# Side-chain changes in a nanobody against an archaeal DUF424 protein

The target is a DUF424 domain-containing protein from Archaea.

Target sequence: MNIVMKITEIRGEILLAAADSDILGKKFREKNLHIEVFPSFYGEVKVTDEMFISSLNMCTIANLVGKHTVELAIENGYIDKDNVLYIDGVPYAQYAKMFQ

Starting nanobody, numbered sequentially rather than by an antibody scheme: EVQLLESGGGEVQPGGSLRLSCAASGFTLSIWPTSWYRQAPGKQREWVSTIVRDGTTYYAESVKGRFTISRDNAKNTLYLQMSSLRAEDTAVYYCAKSKFLSIILPDGEITPDYWGQGTLVTVKP

Every structure and every effect on binding described here is a model's prediction, presumably a fair estimate, but never a measurement.

## 1. D54->S + L105->F

The changes D54->S + L105->F are predicted to destabilize the complex. In the starting nanobody, D54 in CDR2 has no consistent partner, while L105 in CDR3 rests against target N32. The model cannot place the variant reliably, so neither change can be singled out. The starting design is kept.

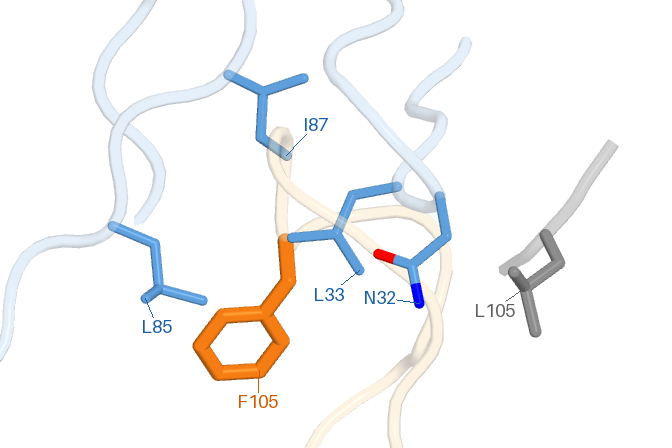
L105->F, laid onto the earlier pose, with the old side chain in gray, the new one in orange and target N32, L33, L85 and I87 in blue. Each close-up shows one of several predicted models, with close polar atoms joined by dashes; some don't hold up in repeat predictions, and the text doesn't count them.

## 2. I31->N

With I31->N, the nanobody is less likely to bind, by the model. This CDR1 isoleucine sits against target I10, E13 and I61, and without it no dependable arrangement of the complex emerges. Asparagine probably suffers because its amide would give up water to lie between two hydrocarbon side chains. I31 stays.

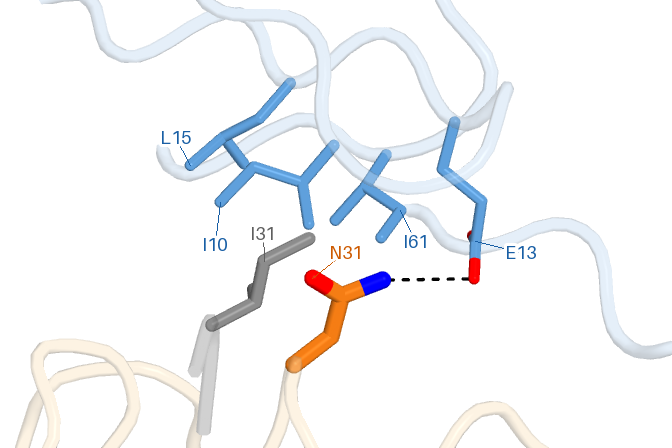
I31->N beside target I10, E13, L15 and I61.

## 3. L101->N + I103->V

Two CDR3 changes, L101->N + I103->V, lower the predicted stability of the complex and are dropped. Binder L101 touches target I61, N63 and Q94, and its backbone hydrogen-bonds to Y92 and Q94. Binder I103 lies among target L33, I87 and Y92. The variant's position on the target is uncertain. Losing a nonpolar side chain at 101 is a plausible cause, though this step does not separate the two changes.

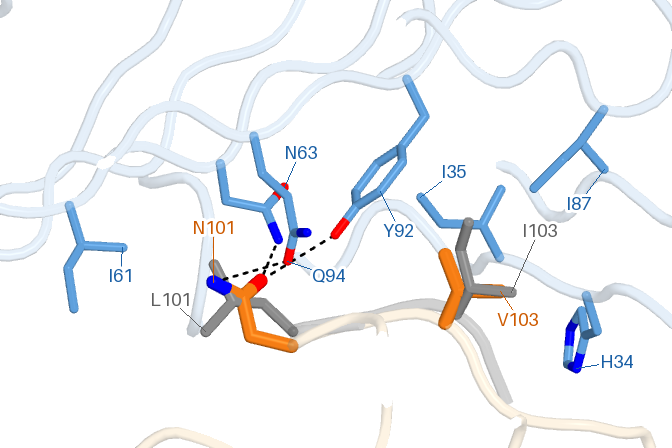
L101->N + I103->V with target I61, N63, I87, Y92 and Q94.

## 4. F100->L

F100->L leaves predicted stability about where it was. Both side chains lean on target L85, and the variant adds a contact between binder T28 and target R11. Leucine seems to supply enough nonpolar surface to stand in for the ring. With no clear gain, the starting design remains the best design so far.

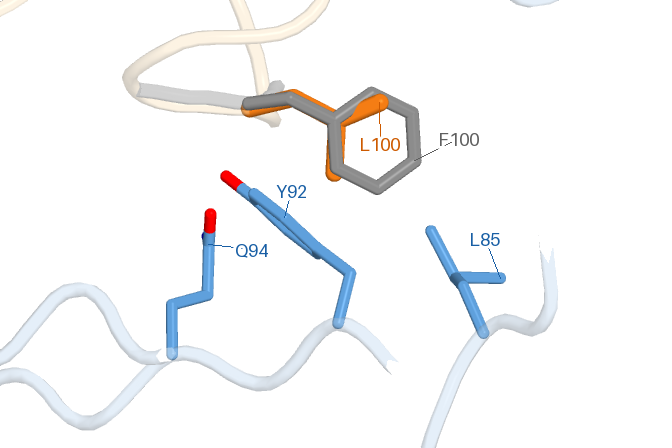
F100->L near target L85, Y92 and Q94.

## 5. S102->T

S102->T is predicted to stabilize the complex. The binder's serine hydrogen-bonds to target Y42 and N63, and through its backbone to Y92. Threonine keeps these bonds and also meets target F41, although binder L101 loses touch with target I61. The likely advantage is that threonine retains the hydroxyl while offering a methyl group to a neighboring aromatic ring. This becomes the best design so far.

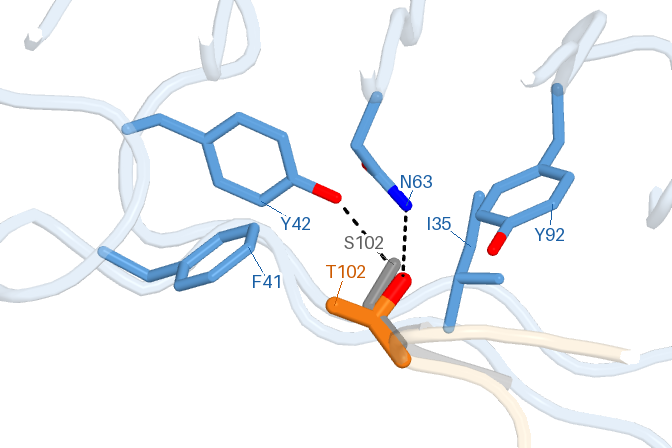
S102->T among target I35, F41, Y42, N63 and Y92.

## 6. S30->E + F100->Y

Adding S30->E + F100->Y makes binding more likely, by the model, and both changes are carried forward. Binder S30 only grazes target I10, whereas the longer glutamate lies against it and forms a salt bridge with target R11. Binder Y100 contacts target L85 and Y92, as phenylalanine does in the preceding design. The new charge pair is the more visible explanation, but the tyrosine may also contribute.

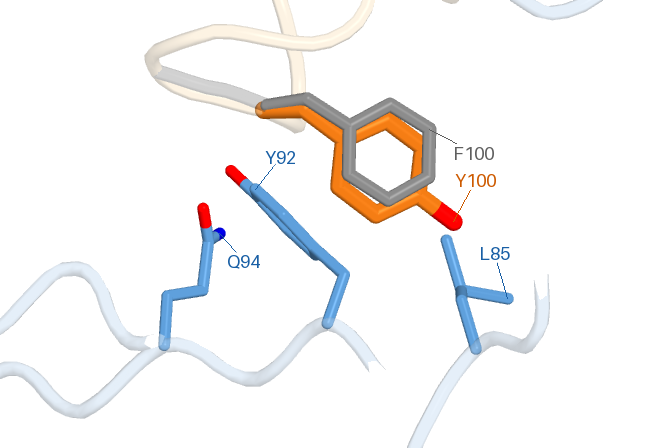
F100->Y beside target L85, Y92 and Q94.

## 7. F27->R + Y100->N

F27->R + Y100->N is predicted to destabilize the complex severely, and neither change is kept. Binder F27 hardly reaches target F99. Arginine contacts that residue, forms a salt bridge with target E13 and hydrogen-bonds to the backbone of target K97. Binder N100, however, leaves target L85 and only brushes Y92 and Q94.

Elsewhere, binder L101 gains target Q94, but binder T28, W32 and R53 lose their links to target E13, Q94 and F41, respectively. The new polar bonds apparently cannot repay the lost contacts, though either change could be responsible.

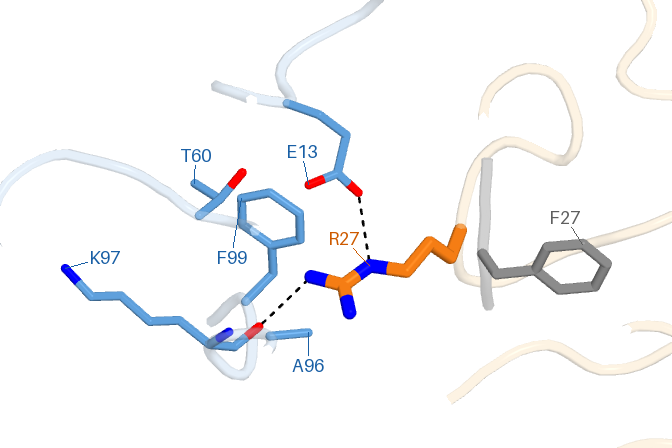
F27->R with target E13, T60, A96, K97 and F99.

## 8. I103->V

On its own, I103->V has no clear effect on predicted stability. The binder's isoleucine here touches target I87 and Y92, while valine also reaches L33, I35 and L85. The smaller residue may settle further into this hydrophobic patch, but more neighbors need not mean a more stable complex. The design from step 6 stands.

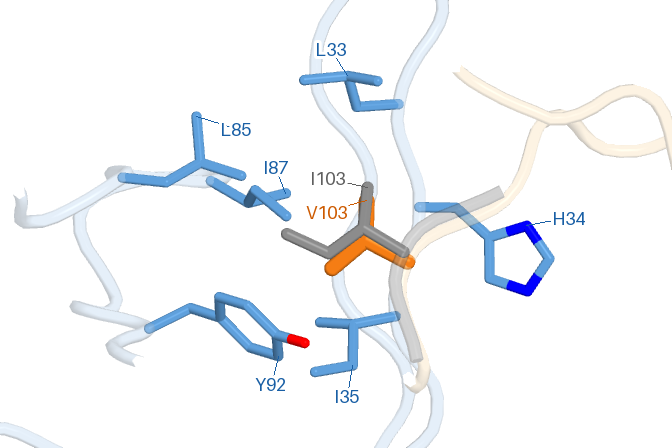
I103->V among target L33, I35, L85, I87 and Y92.

## 9. E30->Y + I31->M

The variant E30->Y + I31->M is less likely to bind, by the model, and is set aside. Tyrosine lies against target R11 but gives up the salt bridge and the contact with I10. Methionine keeps target E13 and I61 and trades I10 for L15. Binder L101 regains target I61, while binder T28, R53 and I103 part from target R11, F41 and I87, respectively. Losing both the charge pair and the cover over I10 may account for the decline.

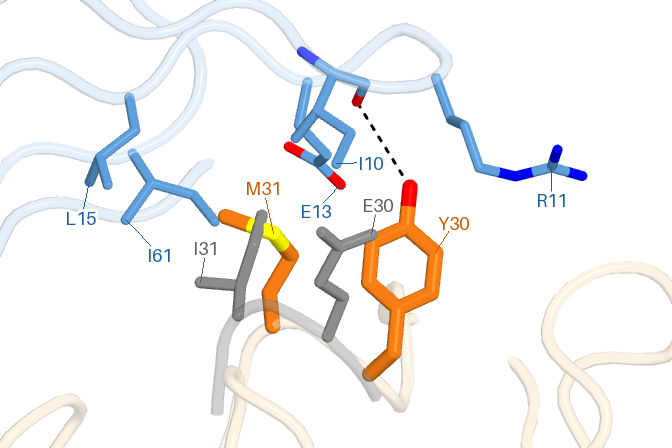
E30->Y + I31->M near target I10, R11, E13, L15 and I61.

## 10. Y100->I + I103->V

Y100->I + I103->V gives a less stable predicted complex and is not adopted. Binder I100 retains target Y92 but loses L85, and binder V103 now merely skims target H34, away from I87 and Y92. Binder I104 gains contact with H34, while binder T102 loses target F41. Since valine alone is neutral, suspicion falls on isoleucine at 100 or on the pairing. Unlike the leucine tolerated in step 4, isoleucine branches next to the backbone, which may shift the loop.

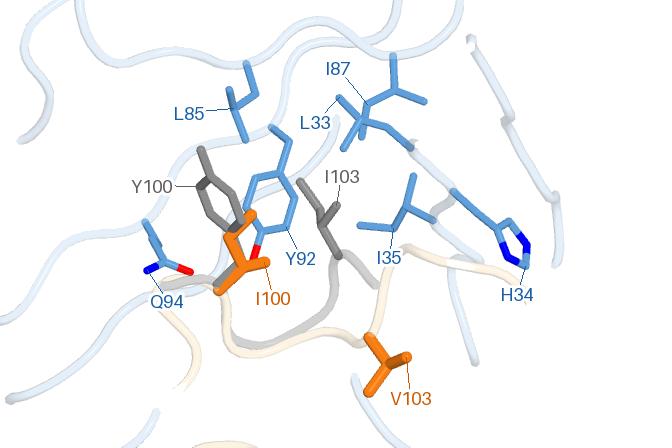
Y100->I + I103->V with target L33, H34, L85, I87, Y92 and Q94.

## 11. R53->V + L101->W

With R53->V + L101->W, binding becomes far less likely, by the model. In the best design so far, binder R53 rests on target F41, and binder L101 touches target N63 while its backbone bonds to Y92 and Q94. The variant finds no convincing placement. Tryptophan may be too bulky to let those bonds form, and valine may be too short to reach F41. Both changes are discarded.

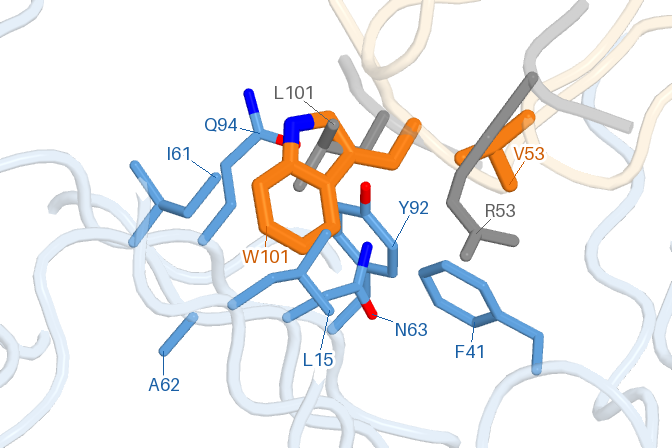
R53->V + L101->W near target L15, F41, I61, N63, Y92 and Q94.

## 12. P106->R

P106->R neither stabilizes nor destabilizes the predicted complex appreciably. The binder's proline sits against target N32. Arginine, which has the backbone NH that proline lacks, makes a main-chain hydrogen bond with that residue, but also brings a positive charge near target R29. The two effects may cancel, and the best design so far is unchanged.

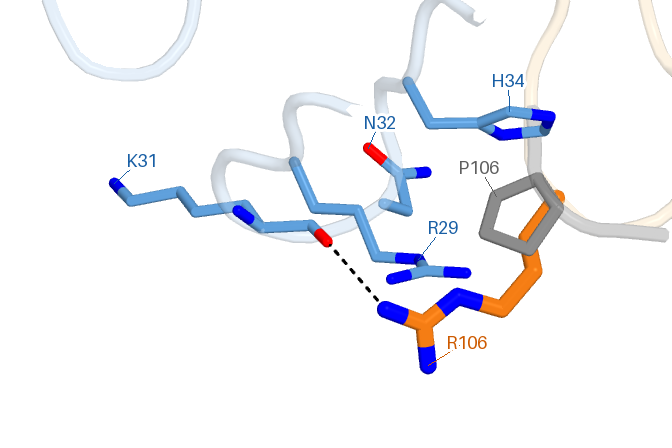
P106->R beside target R29, K31, N32 and H34.

## 13. K99->N + I103->V

The model expects K99->N + I103->V to destabilize the complex, so the pair is dropped. Binder N99 preserves the lysine's backbone hydrogen bond to target Q94, and binder V103 contacts target L33, I87 and Y92. The losses appear in CDR1, where E30 no longer pairs with target R11 and W32 leaves target Q94. Given step 8, the change at 99 is implicated, at least in this pairing, but its own contacts do not explain why.

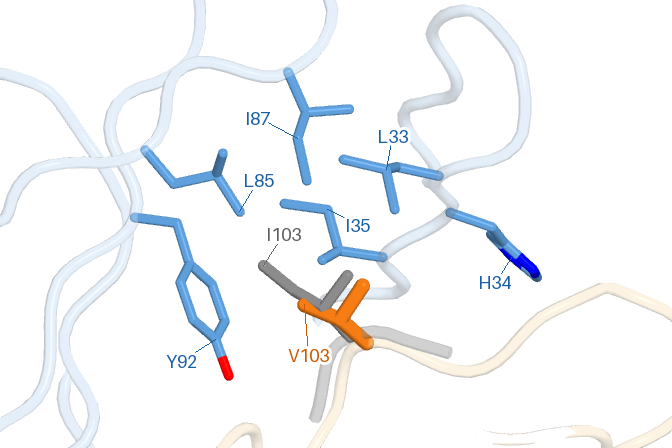
I103->V with target L33, H34, I35, L85, I87 and Y92.

## 14. W32->V + T102->G

W32->V + T102->G brings a large fall in predicted stability and is rejected. Binder W32 ordinarily covers target I61 and Q94, and binder T102 meets target F41 while hydrogen-bonding to Y42, N63 and Y92. No trustworthy model of the variant complex results. Both changes remove contact surface, and glycine also removes a hydroxyl and probably loosens CDR3, so either could be costly.

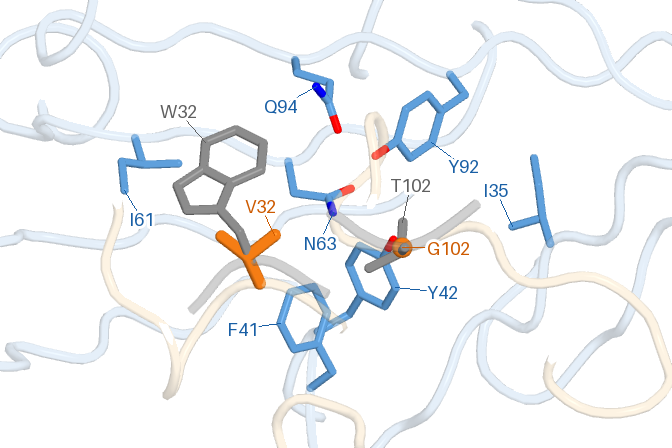
W32->V + T102->G near target F41, Y42, I61, N63, Y92 and Q94.

## 15. I103->V + P106->R

Together, I103->V + P106->R are predicted to stabilize the complex, and the variant becomes the best design so far. Binder V103 adds target L33, I35 and L85 to the isoleucine's partners, I87 and Y92. Binder R106 replaces proline's contact on target N32 with a bond between the backbones, while lying close to target R29.

These are the contacts each change makes alone in steps 8 and 12, so they do not show why the pair does better. Two small benefits may add up, or the changes may help each other seat the loop.

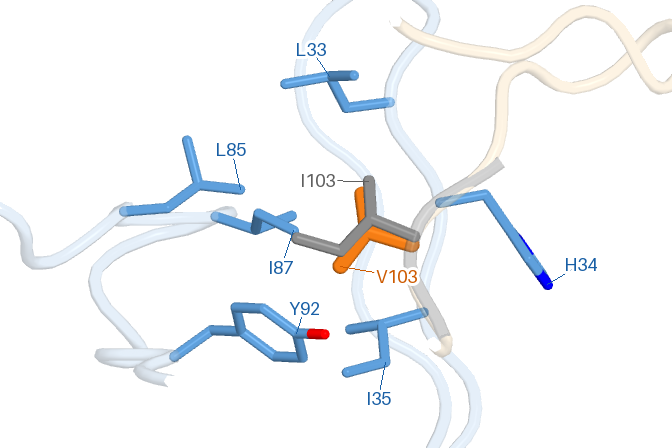
I103->V against target L33, I35, L85, I87 and Y92.

## 16. T102->V + I104->Q

After T102->V + I104->Q, the model rates binding as less likely, and the step 15 design is retained. Valine contacts target I35, F41 and Y92, but threonine's hydrogen bonds are gone. Binder Q104 keeps the main-chain bond to target H34 and adds another through its backbone. Binder Y100 gains target Q94, binder L101 exchanges target F41 for N63, and binder V103 loses target L33. Because valine has nearly the shape of threonine, the missing hydroxyl is a likely cause, although glutamine may share the blame.

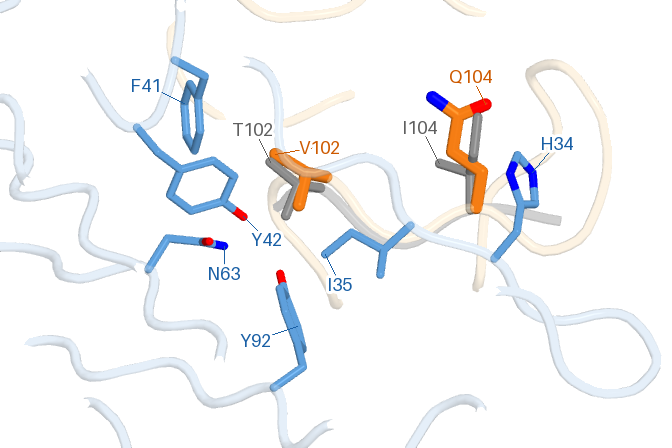
T102->V + I104->Q with target H34, I35, F41, Y42, N63 and Y92.

## 17. E30->L + W32->F

E30->L + W32->F is expected to destabilize the complex and is not carried forward. Leucine touches target I10 and R11 but cannot form the salt bridge. Phenylalanine, smaller than tryptophan, scarcely reaches target I61 and Q94. Binder T28 also loses target R11, and binder L101 moves from target F41 to N63. As in step 9, losing the charge at 30 may matter, but a second change again prevents a firm assignment.

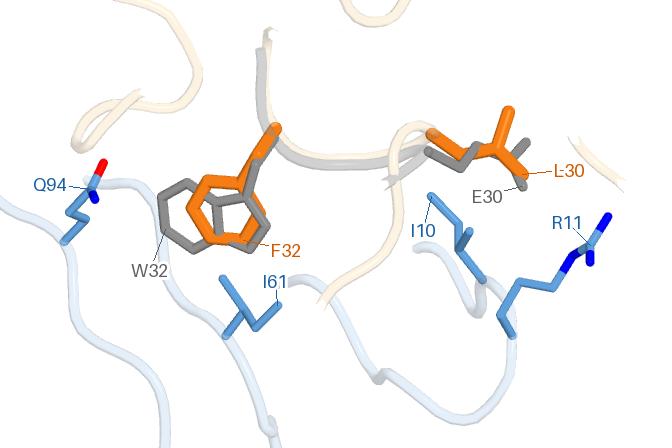
E30->L + W32->F beside target I10, R11, I61 and Q94.

## 18. T102->F

The single change T102->F makes the nanobody much less likely to bind, by the model. The new ring joins target F38, F41 and Y42, but the hydrogen bonds to Y42, N63 and Y92 disappear, and binder L101 again swaps target F41 for N63. Despite its aromatic lining, this site appears to need a small residue that satisfies its polar groups. T102 stays.

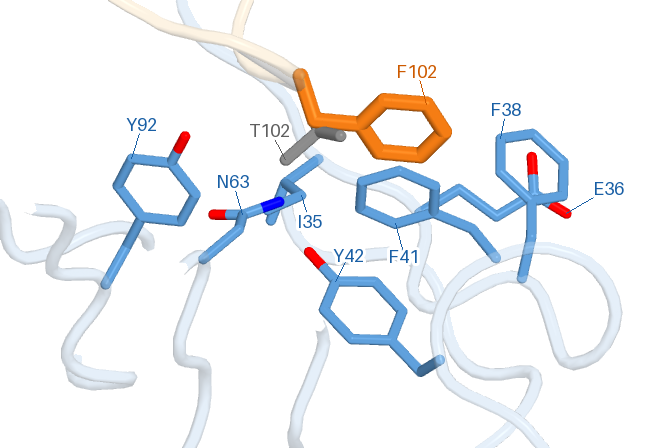
T102->F among target F38, F41, Y42, N63 and Y92.

## What this target wants from a binder

The best design overall is that of step 15, carrying S30->E + F100->Y + S102->T + I103->V + P106->R. By the model, it is far more likely to bind than the starting nanobody, although confidence in its interface is only moderate.

Final sequence: EVQLLESGGGEVQPGGSLRLSCAASGFTLEIWPTSWYRQAPGKQREWVSTIVRDGTTYYAESVKGRFTISRDNAKNTLYLQMSSLRAEDTAVYYCAKSKYLTVILRDGEITPDYWGQGTLVTVKP

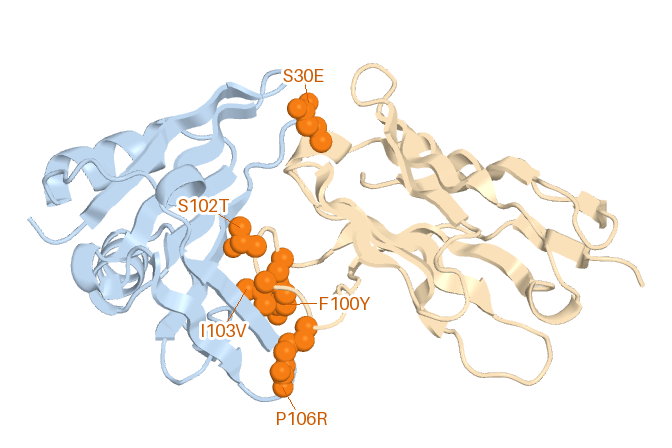
The whole final complex, with the target in pale blue, the binder in pale orange and the side chains that differ from the start as orange spheres.

The predictions favor a CDR3 whose backbone, from residues 99 to 106, hydrogen-bonds to target Q94, Y92, H34 and N32. The clearest side-chain preference is threonine at 102, which offers a hydroxyl to target Y42 and N63 and nonpolar surface to F41. Position 100 accepts tyrosine, phenylalanine or leucine against target L85, and lysine at 99 and leucine at 101 are best left in place. Valine at 103, in the hydrophobic patch around target I87, and arginine at 106 give a clear gain only together.

In CDR1, the predictions favor isoleucine at 31 against target I10 and I61. Paired changes also point, less directly, to glutamate at 30 opposite target R11 and tryptophan at 32 over target I61 and Q94.

The changes most clearly to avoid are a small polar residue at 31 and a bulky ring at 102. Variants that otherwise remove the hydroxyl at 102, put asparagine at 99, 100 or 101, or put isoleucine at 100 or tryptophan at 101 also fare worse, each alongside another change. In this series, the predicted gains come from adding contacts while preserving the hydrogen bonds and nonpolar fit of the positions being changed.